Q: The target is NADH-quinone reductase from Gammaproteobacteria, possibly a single domain of it.

Target sequence: MNLQIISLEGQTYLVNTIDENGVHPLEDRNKRPMQFHCLEEIKDYLNPRAYDEVWLEQRTPYEEMCGLGDDTGPLRVQLHWS

Starting antibody Fv, numbered sequentially along each chain: VH: QVQLQESGPGLVKPSETLSLTCTVSGFSVSDYGRHWVRQAPGKGLEWLGVIYSSGRTYYNTPFTSRLTISVDTSKNQFSLKLSSVTAADTAVYYCARRINGEFDHWGQGTLVTVSS VL: EIVLTQSPDFQSVTPKEKVTITCRASQSVGNRLHWYQQKPDQSPKLLIKHVSELESGIPSRFSGSGSGTDFTLTINSLEAEDAATYYCQQGSYSPATFGQGTKLEIK

A model of the two together, with the target as the first chain:
């Protein structure tokens, strides 16, 4: 299982888990994508070391509107938590 | 080894500001959320708030107008100030480290008494 | 905020007996429910994380179960050193919240 951290405008991050069945957003109690505002806040919530790979993806406003996440090139960086 | 240690005055007068410092060793204060929790005598645990290295803070609702948490990464320390204290703020104050939703390391706690 | 209600508030227990403490959440917290032990004049100590995972160094007589809104801490054969107050805590939603505590004392 992999972790996908999506960086949006306004210091906002979304988090997905990725497995053989697809991409699964972390959701709040209202079934909306859970929002985080820094990487430390994500670590408070989950342990990135429990995942096989952790990826940070930076999304532009255009990518947010058009859902081009699968097409993103060099805006994707693997994170290695020590 | 991971350690957190609270320090500060144990006696504070009503209406004044309670001020505490947590000194961290065995990990960088910039690596984890910096949390404060308190416990009134004979009562349960109450989460107060957190600061992240970005400067972003989240405070529990009853404390939003009185609580300030700050960080000093050069000293590996973070601090709590609670203004306008009353006897209801008498408690043991803990600093704590959080990961994966759990508080895995706690300071020893320091009792702060609000009294004339 | 998520309210956690523990039961009982207090229990006097004979050594070697099985003890069960419950924690009920006001809404689902999934599996993000943790247990702490606090002995007199000490800070809380993480005991069980994520419902059933024992923290390193915790004796196997401690166990946890449950999901969603209903959770249980069990001590299978109580020892004198287990006299303490036990707290549940949810890690799913801000603010972090704790149960009111369950005090165990030895008869």
């Amino acid at each position: 299982m992999n972790l996908q951290i999506i960086s949006l405008e306004g210091q906002t991050y979304l988090v997905n888990t990725i497995d053989e069945n697809g991409v699964h957003p972390l959701e709040d109690r209202n079934k909306r994508p859970m929002q985080f505002h820094c990487l430390e806040e994500i670590k408070d919530y989950l342990n990135p070391r429990a995942y096989d790979e952790v990826w940070l993806e930076q999304r532009t406003p255009y990518e947010e509107m058009c859902g081009l996440g699968d097409d993103t090139g060099p805006l994707r960086v693997q994170l290695h938590w020590s | 080894q991971v350690q957190l240690q609270e320090s500060g005055p144990g006696l504070v007068k009503p209406s004044e500001t309670l001020s505490l410092t947590c000194t961290v060793s065995g990990f960088s204060v910039s690596d984890y959320g910096r949390h404060w929790v308190r416990q009134a005598p004979g009562k349960g645990l109450e989460w107060l708030g957190v600061i992240y290295s970005s400067g972003r803070t989240y405070y529990n609702t009853p404390f939003t107008s009185r609580l300030t948490i700050s960080v000093d990464t050069s000293k590996n320390q973070f601090s709590l100030k609670l203004s306008s204290v009353t006897a209801a703020d008498t408690a043991v104050y803990y600093c704590a480290r959080r990961i994966n939703g759990e508080f895995d390391h706690w300071g020893q706690g320091t009792l702060v008494t609000v009294s004339s | 905020e998520i309210v956690l209600t523990q039961s009982p508030d207090f229990q006097s227990v004979t050594p070697k007996e099985k003890v069960t403490i419950t924690c009920r959440a006001s809404q689902s917290v999934g599996n993000r429910l943790h247990w702490y032990q606090q002995k007199p004049d000490q800070s809380p100590k993480l005991l069980i994380k994520h419902v059933s995972e024992l923290e390193s160094g915790i004796p196997s007589r401690f166990s946890g179960s449950g999901s969603g809104t209903d959770f249980t801490l069990t001590i299978n054969s109580l020892e004198a050193e287990d006299a303490a107050t036990y707290y549940c805590q949810q890690g799913s939603y801000s603010p972090a919240t704790f149960g009111q505590g369950t005090k165990l004392e030895i008869k």

A: All structures and outcomes here are computed rather than measured, so real binding may differ.

Q: Should I expect light-chain Arg32 to Tyr to leave binding intact, or change it?

A: Change it, much for the worse, by prediction. In CDR-L1, Arg32 lies against target Tyr45 and hydrogen-bonds to its backbone. The variant cannot be placed reliably on the target, so this design may depend on arginine's long, flexible donor. The start remains the incumbent.

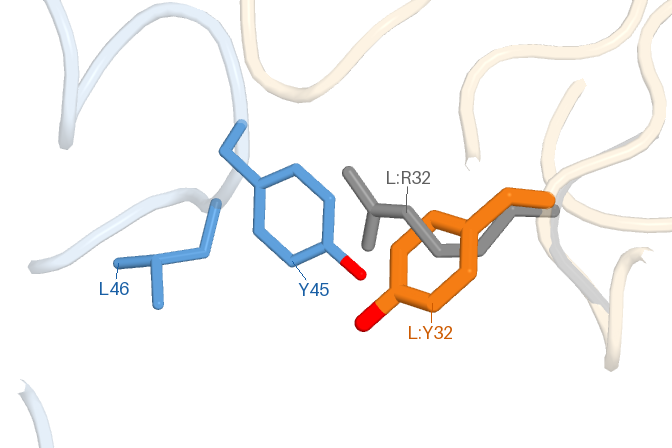
Light-chain Arg32 (gray) to Tyr (orange), overlaid on the earlier pose, with target Tyr45 and Leu46 in blue. In every panel, a dashed line is a polar contact in that particular model; some don't hold up in repeat predictions, and the text doesn't count them.

Q: Say whether heavy-chain Arg56 to Tyr raises binding.

A: It does in the model, and this variant becomes the incumbent. The CDR-H2 arginine only rested against target His37. Tyrosine also hydrogen-bonds to it and reaches target Glu41, suggesting that a ring with a polar tip fits better. Elsewhere, heavy-chain Arg98 gains a salt bridge to target Asp44, while heavy-chain Tyr58 lets go of Glu41.

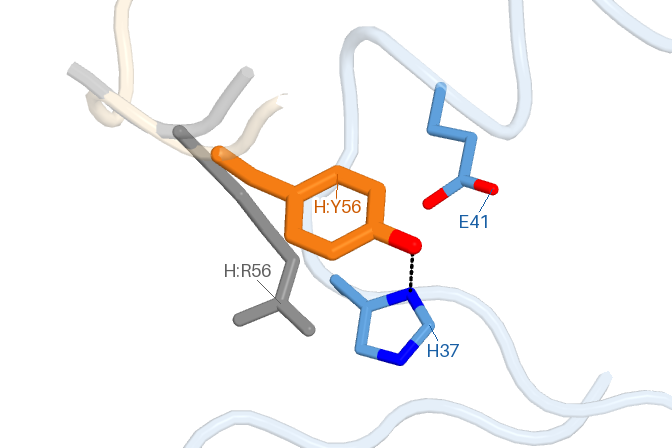
Heavy-chain Arg56 to Tyr, with target His37 and Glu41.

Q: Hypothetically, would heavy-chain Val50 to Ala with heavy-chain Tyr52 to Asn make binding worse or better?

A: Far worse, as predicted, with no dependable binding pose. Within CDR-H2, Val50 only grazes target Asp44, whereas Tyr52 hydrogen-bonds to it and also covers target Cys38, Glu40 and Glu41. Losing that broad ring is the likelier cause, though the substitutions aren't separated.

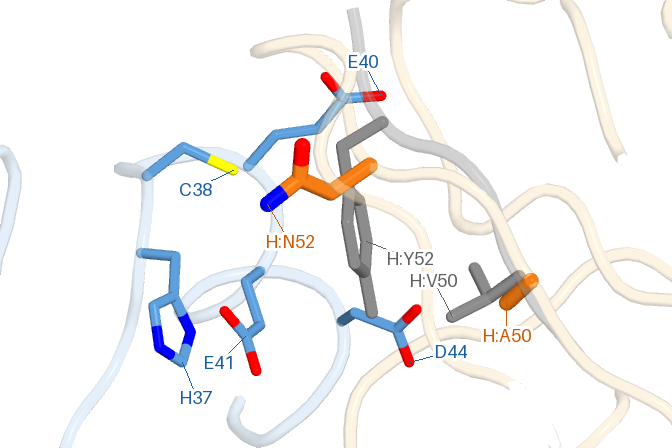
Heavy-chain Val50 to Ala and Tyr52 to Asn, overlaid on the earlier pose, with target His37, Cys38, Glu40, Glu41 and Asp44.

Q: Is the variant with heavy-chain Tyr52 to Met and light-chain Ser92 to Thr going to bind worse?

A: Yes, far worse in the prediction, and its placement is uncertain. Methionine offers bulk but lacks tyrosine's flat ring and a hydroxyl for target Asp44. Ser92 in CDR-L3 bonds to target Tyr45 through its backbone, which threonine could in principle preserve, but either substitution may contribute.

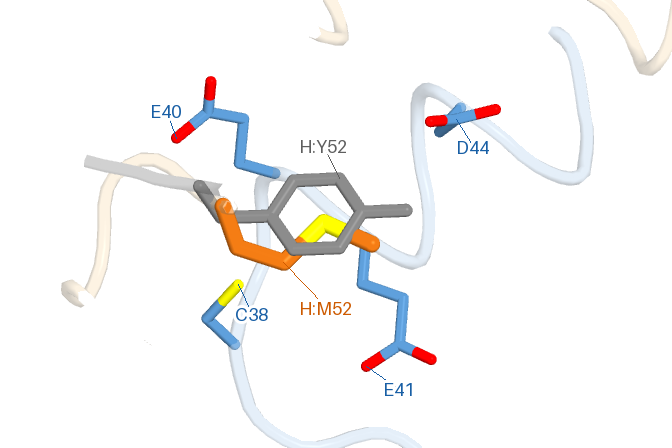
Heavy-chain Tyr52 to Met, overlaid on the earlier pose, with target Cys38, Glu40, Glu41 and Asp44.

Q: With heavy-chain Tyr56 in place, should light-chain Arg32 to Tyr be considered a gain-of-binding variant?

A: No, it is predicted to lose much of its binding. The tyrosine merely brushes target Tyr45, Leu46 and Tyr51, giving up arginine's bond to the Tyr45 backbone. Light-chain Ser94 picks up a bond to Tyr45, but heavy-chain Arg98 and Asn100 lose polar links to target Asp44.

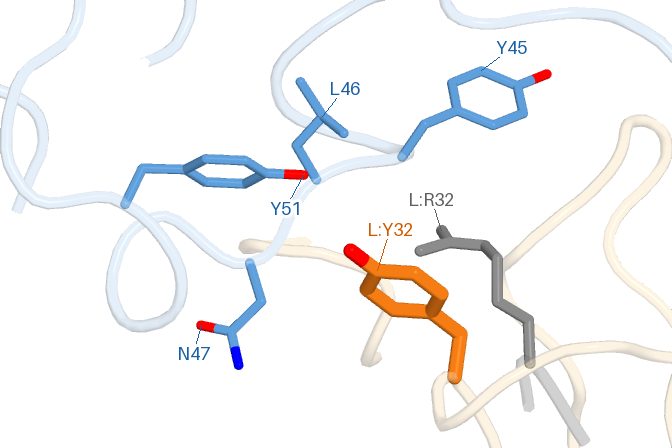
Light-chain Arg32 to Tyr, with target Tyr45, Leu46, Asn47 and Tyr51.

Q: Should I expect heavy-chain Glu102 to Tyr to leave binding intact, or change it?

A: Leave it intact, according to the model. Neither side chain at this CDR-H3 position keeps a consistent contact with the target, which probably explains the indifference. The incumbent keeps its glutamate.

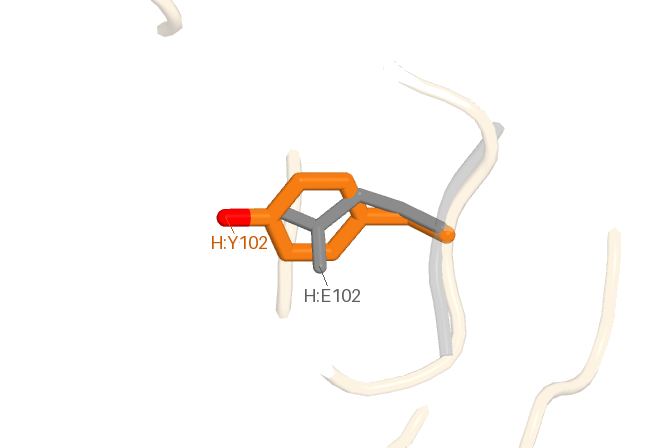
Heavy-chain Glu102 to Tyr, with no target residue near enough to show.

Q: Say whether heavy-chain Tyr56 to Ser raises binding.

A: It doesn't; it sharply lowers predicted binding. Serine keeps a hydroxyl but appears too short to reach target His37 or Glu41, and both contacts disappear. The salt bridge from heavy-chain Arg98 to target Asp44 goes too. Tyr56 stays.

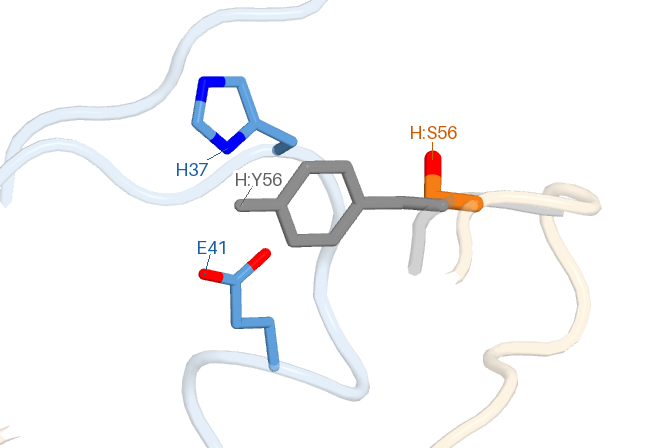
Heavy-chain Tyr56 to Ser, with target His37 and Glu41.

Q: Hypothetically, would heavy-chain Asn100 to Gly make binding worse or better?

A: Better, by prediction, and this is the new incumbent. Asparagine's contacts with target Leu46 and Asn47 go, but the CDR-H3 backbone here now hydrogen-bonds to the backbone of target Lys43 as well as Asp44. Neighboring heavy-chain Ile99 settles against Lys43 and Asn47. Glycine's freedom may let the loop fit the helix more closely.

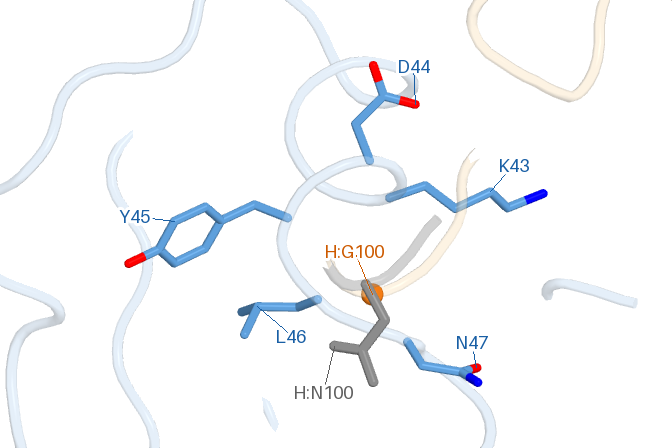
Heavy-chain Asn100 to Gly, with target Lys43 through Asn47.

Q: Is the variant with heavy-chain Gly33 to Lys and light-chain Gln27 to Asp going to bind worse?

A: Yes, far worse in the model, which finds no convincing complex. Gly33 in CDR-H1 skims target Glu40 and Asp44, so lysine may lack room despite its complementary charge. Gln27 in CDR-L1 hydrogen-bonds to target Arg29, which the shorter aspartate might miss. Neither substitution can be blamed alone.

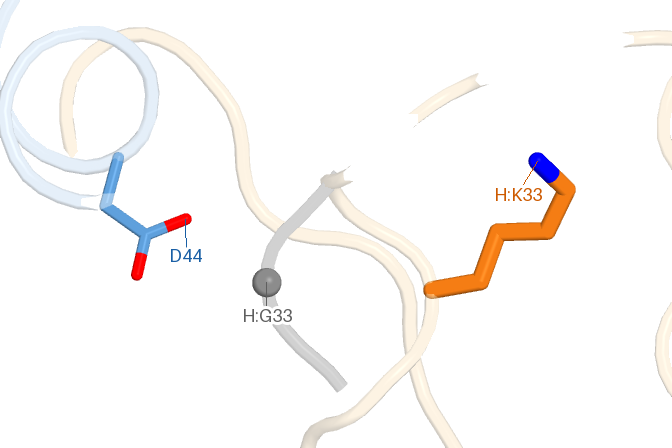
Heavy-chain Gly33 to Lys, overlaid on the earlier pose, with target Asp44.

Q: Should heavy-chain Gly101 to Gln be considered a gain-of-binding variant?

A: No, the computed loss is large, and no reliable pose remains. Gly101 in CDR-H3 bonds backbone to backbone with target Asp44. A side chain probably crowds that close approach or disfavors the loop shape it needs.

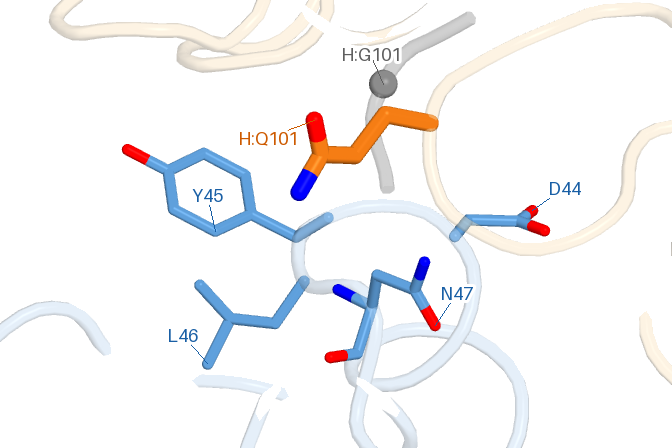
Heavy-chain Gly101 to Gln, with target Asp44 through Asn47.

Q: Should I expect heavy-chain Ser53 to Leu with light-chain Arg32 to Tyr to leave binding intact, or change it?

A: Leave it about intact, by prediction, so the incumbent stands. Leu53 in CDR-H2 keeps the backbone bond to target Glu40 but loses serine's side-chain bond. Light-chain Tyr32 leans on target Leu46 in place of Tyr45. That tyrosine was costly before, so its effect seems to depend on context. Leu53 or the inherited heavy-chain Gly100 could be compensating; the contacts don't settle which.

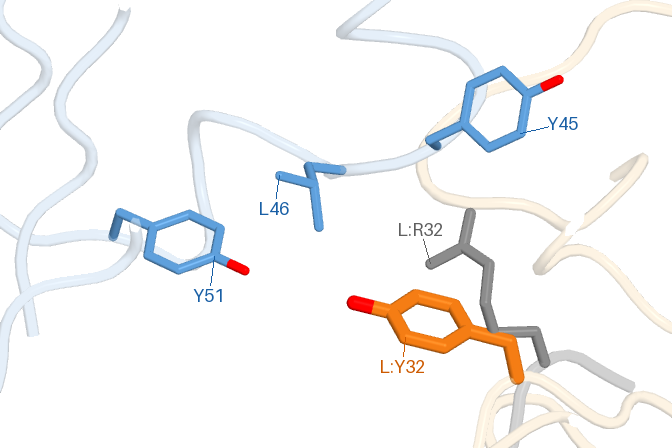
Light-chain Arg32 to Tyr, with target Tyr45, Leu46 and Tyr51.

Q: Say whether light-chain Gln27 to Trp raises binding.

A: It doesn't; modelled binding is flat, and glutamine stays. Tryptophan still lies against target Arg29 but drops the hydrogen bond. An aromatic face beside arginine's positive charge may make up the difference.

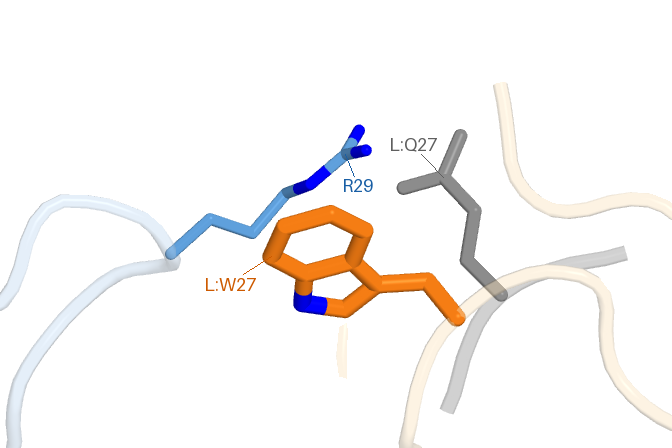
Light-chain Gln27 to Trp, with target Arg29.

Q: Hypothetically, would heavy-chain Tyr52 to Asn with light-chain Arg32 to Met make binding worse or better?

A: Far worse, the model predicts, with no trustworthy placement. Asparagine is too small to cover tyrosine's patch around target Glu40 and Asp44, and methionine cannot donate arginine's hydrogen bond to target Tyr45. Both losses may matter.

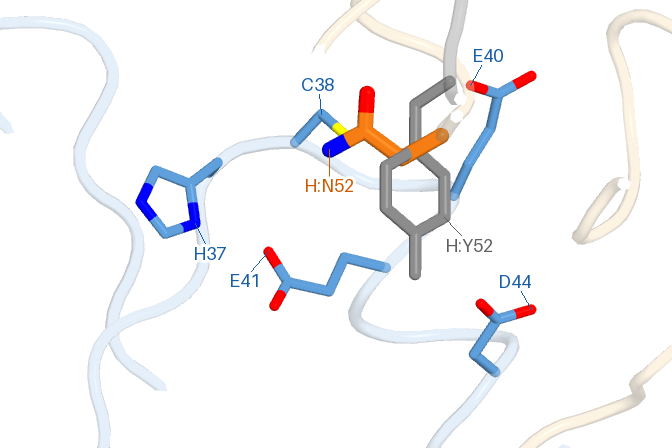
Heavy-chain Tyr52 to Asn, overlaid on the earlier pose, with target His37, Cys38, Glu40, Glu41 and Asp44.

Q: Is the heavy-chain Gly101 to Asp variant going to bind worse?

A: Yes, it is expected to bind far worse. As with glutamine, there is no credible pose, suggesting that the backbone bond to target Asp44 relies on glycine. Aspartate could also repel that acidic residue.

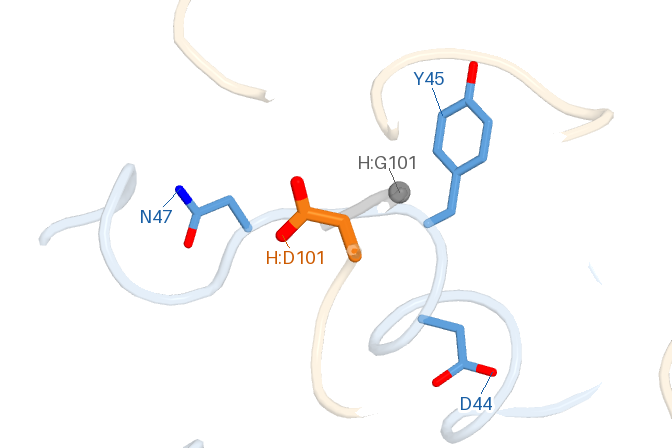
Heavy-chain Gly101 to Asp, with target Asp44, Tyr45 and Asn47.

Q: Should heavy-chain Ser30 to His be considered a gain-of-binding variant?

A: No, the predicted effect is neutral, and serine stays. Either residue at this CDR-H1 position makes only glancing contact with target Glu40, so the larger ring apparently adds little.

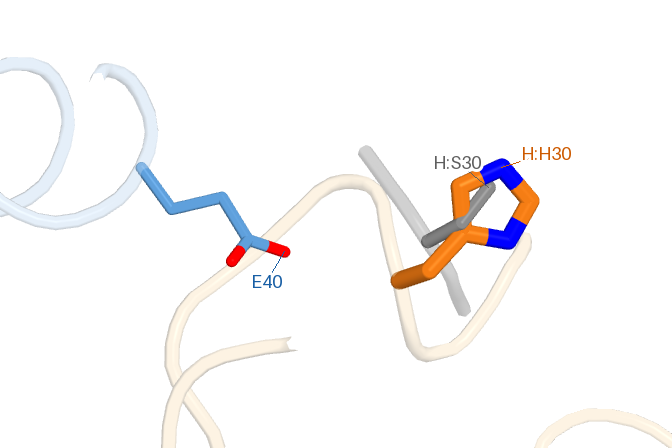
Heavy-chain Ser30 to His, with target Glu40.

Q: Should I expect heavy-chain Arg98 to Tyr to leave binding intact, or change it?

A: Change it, with a steep predicted drop. Tyrosine still sits against target Asp44, but its CDR-H3 neighbor Ile99 comes away from target Lys43 and Asn47. Arginine may support the loop's shape, and its charge probably suits this acidic patch even without a salt bridge.

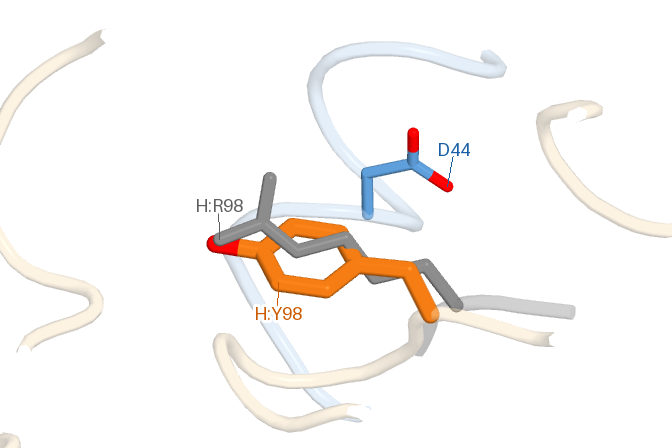
Heavy-chain Arg98 to Tyr, with target Asp44.

Q: Say whether light-chain Ser92 to Thr alone raises binding.

A: It doesn't; computed binding is flat, and the incumbent holds. Serine now only grazes target Tyr45, as does threonine. This points to heavy-chain Tyr52 to Met as the trouble in their earlier pairing, although the background has since changed.

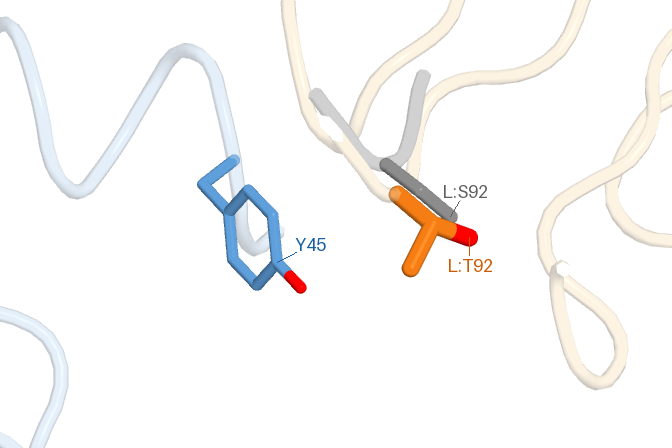
Light-chain Ser92 to Thr, with target Tyr45.

Q: Hypothetically, would heavy-chain Arg34 to Lys with light-chain Tyr93 to Asp make binding worse or better?

A: Better in the prediction, making this the incumbent. Lys34 in CDR-H1 preserves the salt bridge to target Glu40. In CDR-L3, Asp93 forms a salt bridge with target Arg29, which tyrosine only rested against. Light-chain Ser28 and Arg32 also gain hydrogen bonds to target Arg29 and Tyr45, respectively. The new charge pair is a plausible reason, but neither substitution is assessed alone.

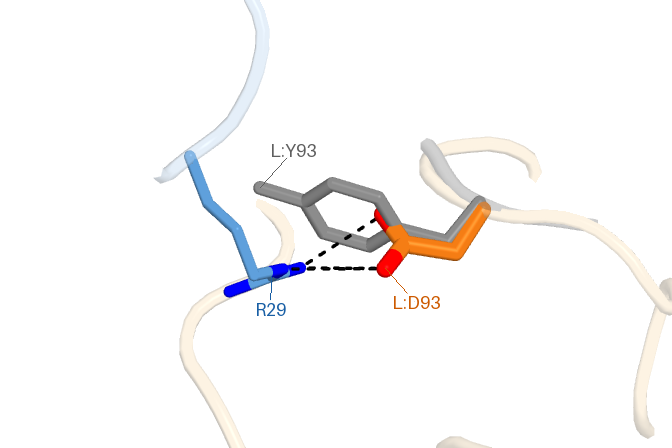
Light-chain Tyr93 to Asp, with target Arg29.

Q: Which design ranks highest overall?

A: The one combining heavy-chain Arg34 to Lys, Arg56 to Tyr and Asn100 to Gly with light-chain Tyr93 to Asp. It is predicted to bind far better than the start, with a confidently modelled interface.

Its sequence: VH: QVQLQESGPGLVKPSETLSLTCTVSGFSVSDYGKHWVRQAPGKGLEWLGVIYSSGYTYYNTPFTSRLTISVDTSKNQFSLKLSSVTAADTAVYYCARRIGGEFDHWGQGTLVTVSS VL: EIVLTQSPDFQSVTPKEKVTITCRASQSVGNRLHWYQQKPDQSPKLLIKHVSELESGIPSRFSGSGSGTDFTLTINSLEAEDAATYYCQQGSDSPATFGQGTKLEIK

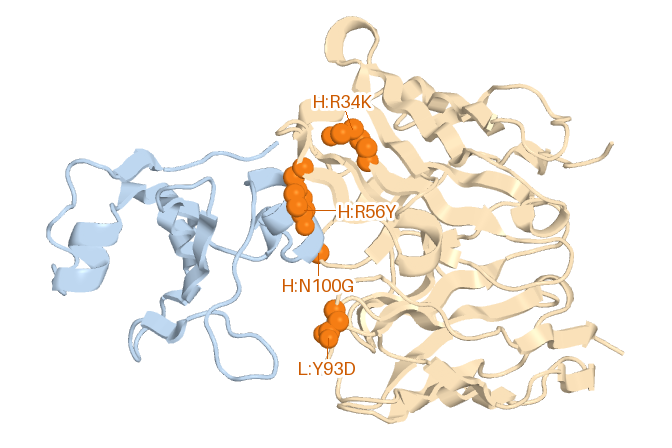
The final complex, with the target pale blue, the binder pale orange and side chains that differ from the start as orange spheres.

Q: What does this target want from a binder?

A: The predictions favor a heavy chain fitted closely to the acidic helix bearing target Glu40, Glu41 and Asp44. That means heavy-chain Tyr52 across the helix and Tyr56 against target His37, with positive side chains at heavy-chain positions 34 and 98. Heavy-chain His35 and Ser53 supply hydrogen bonds, Ile99 adds packing, and Gly100 and Gly101 meet the target backbone directly.

On the light chain, they favor Arg32 against target Tyr45, though tyrosine is tolerated in one combination. Light-chain Asp93 opposite target Arg29 is favored alongside heavy-chain Lys34.

They disfavor side chains at heavy-chain position 101, serine at 56, tyrosine at 98, and every combination that replaces Tyr52. Heavy-chain Lys33 paired with light-chain Asp27 also fares badly. The single substitutions at heavy-chain positions 30 and 102 and light-chain positions 27 and 92 make little predicted difference.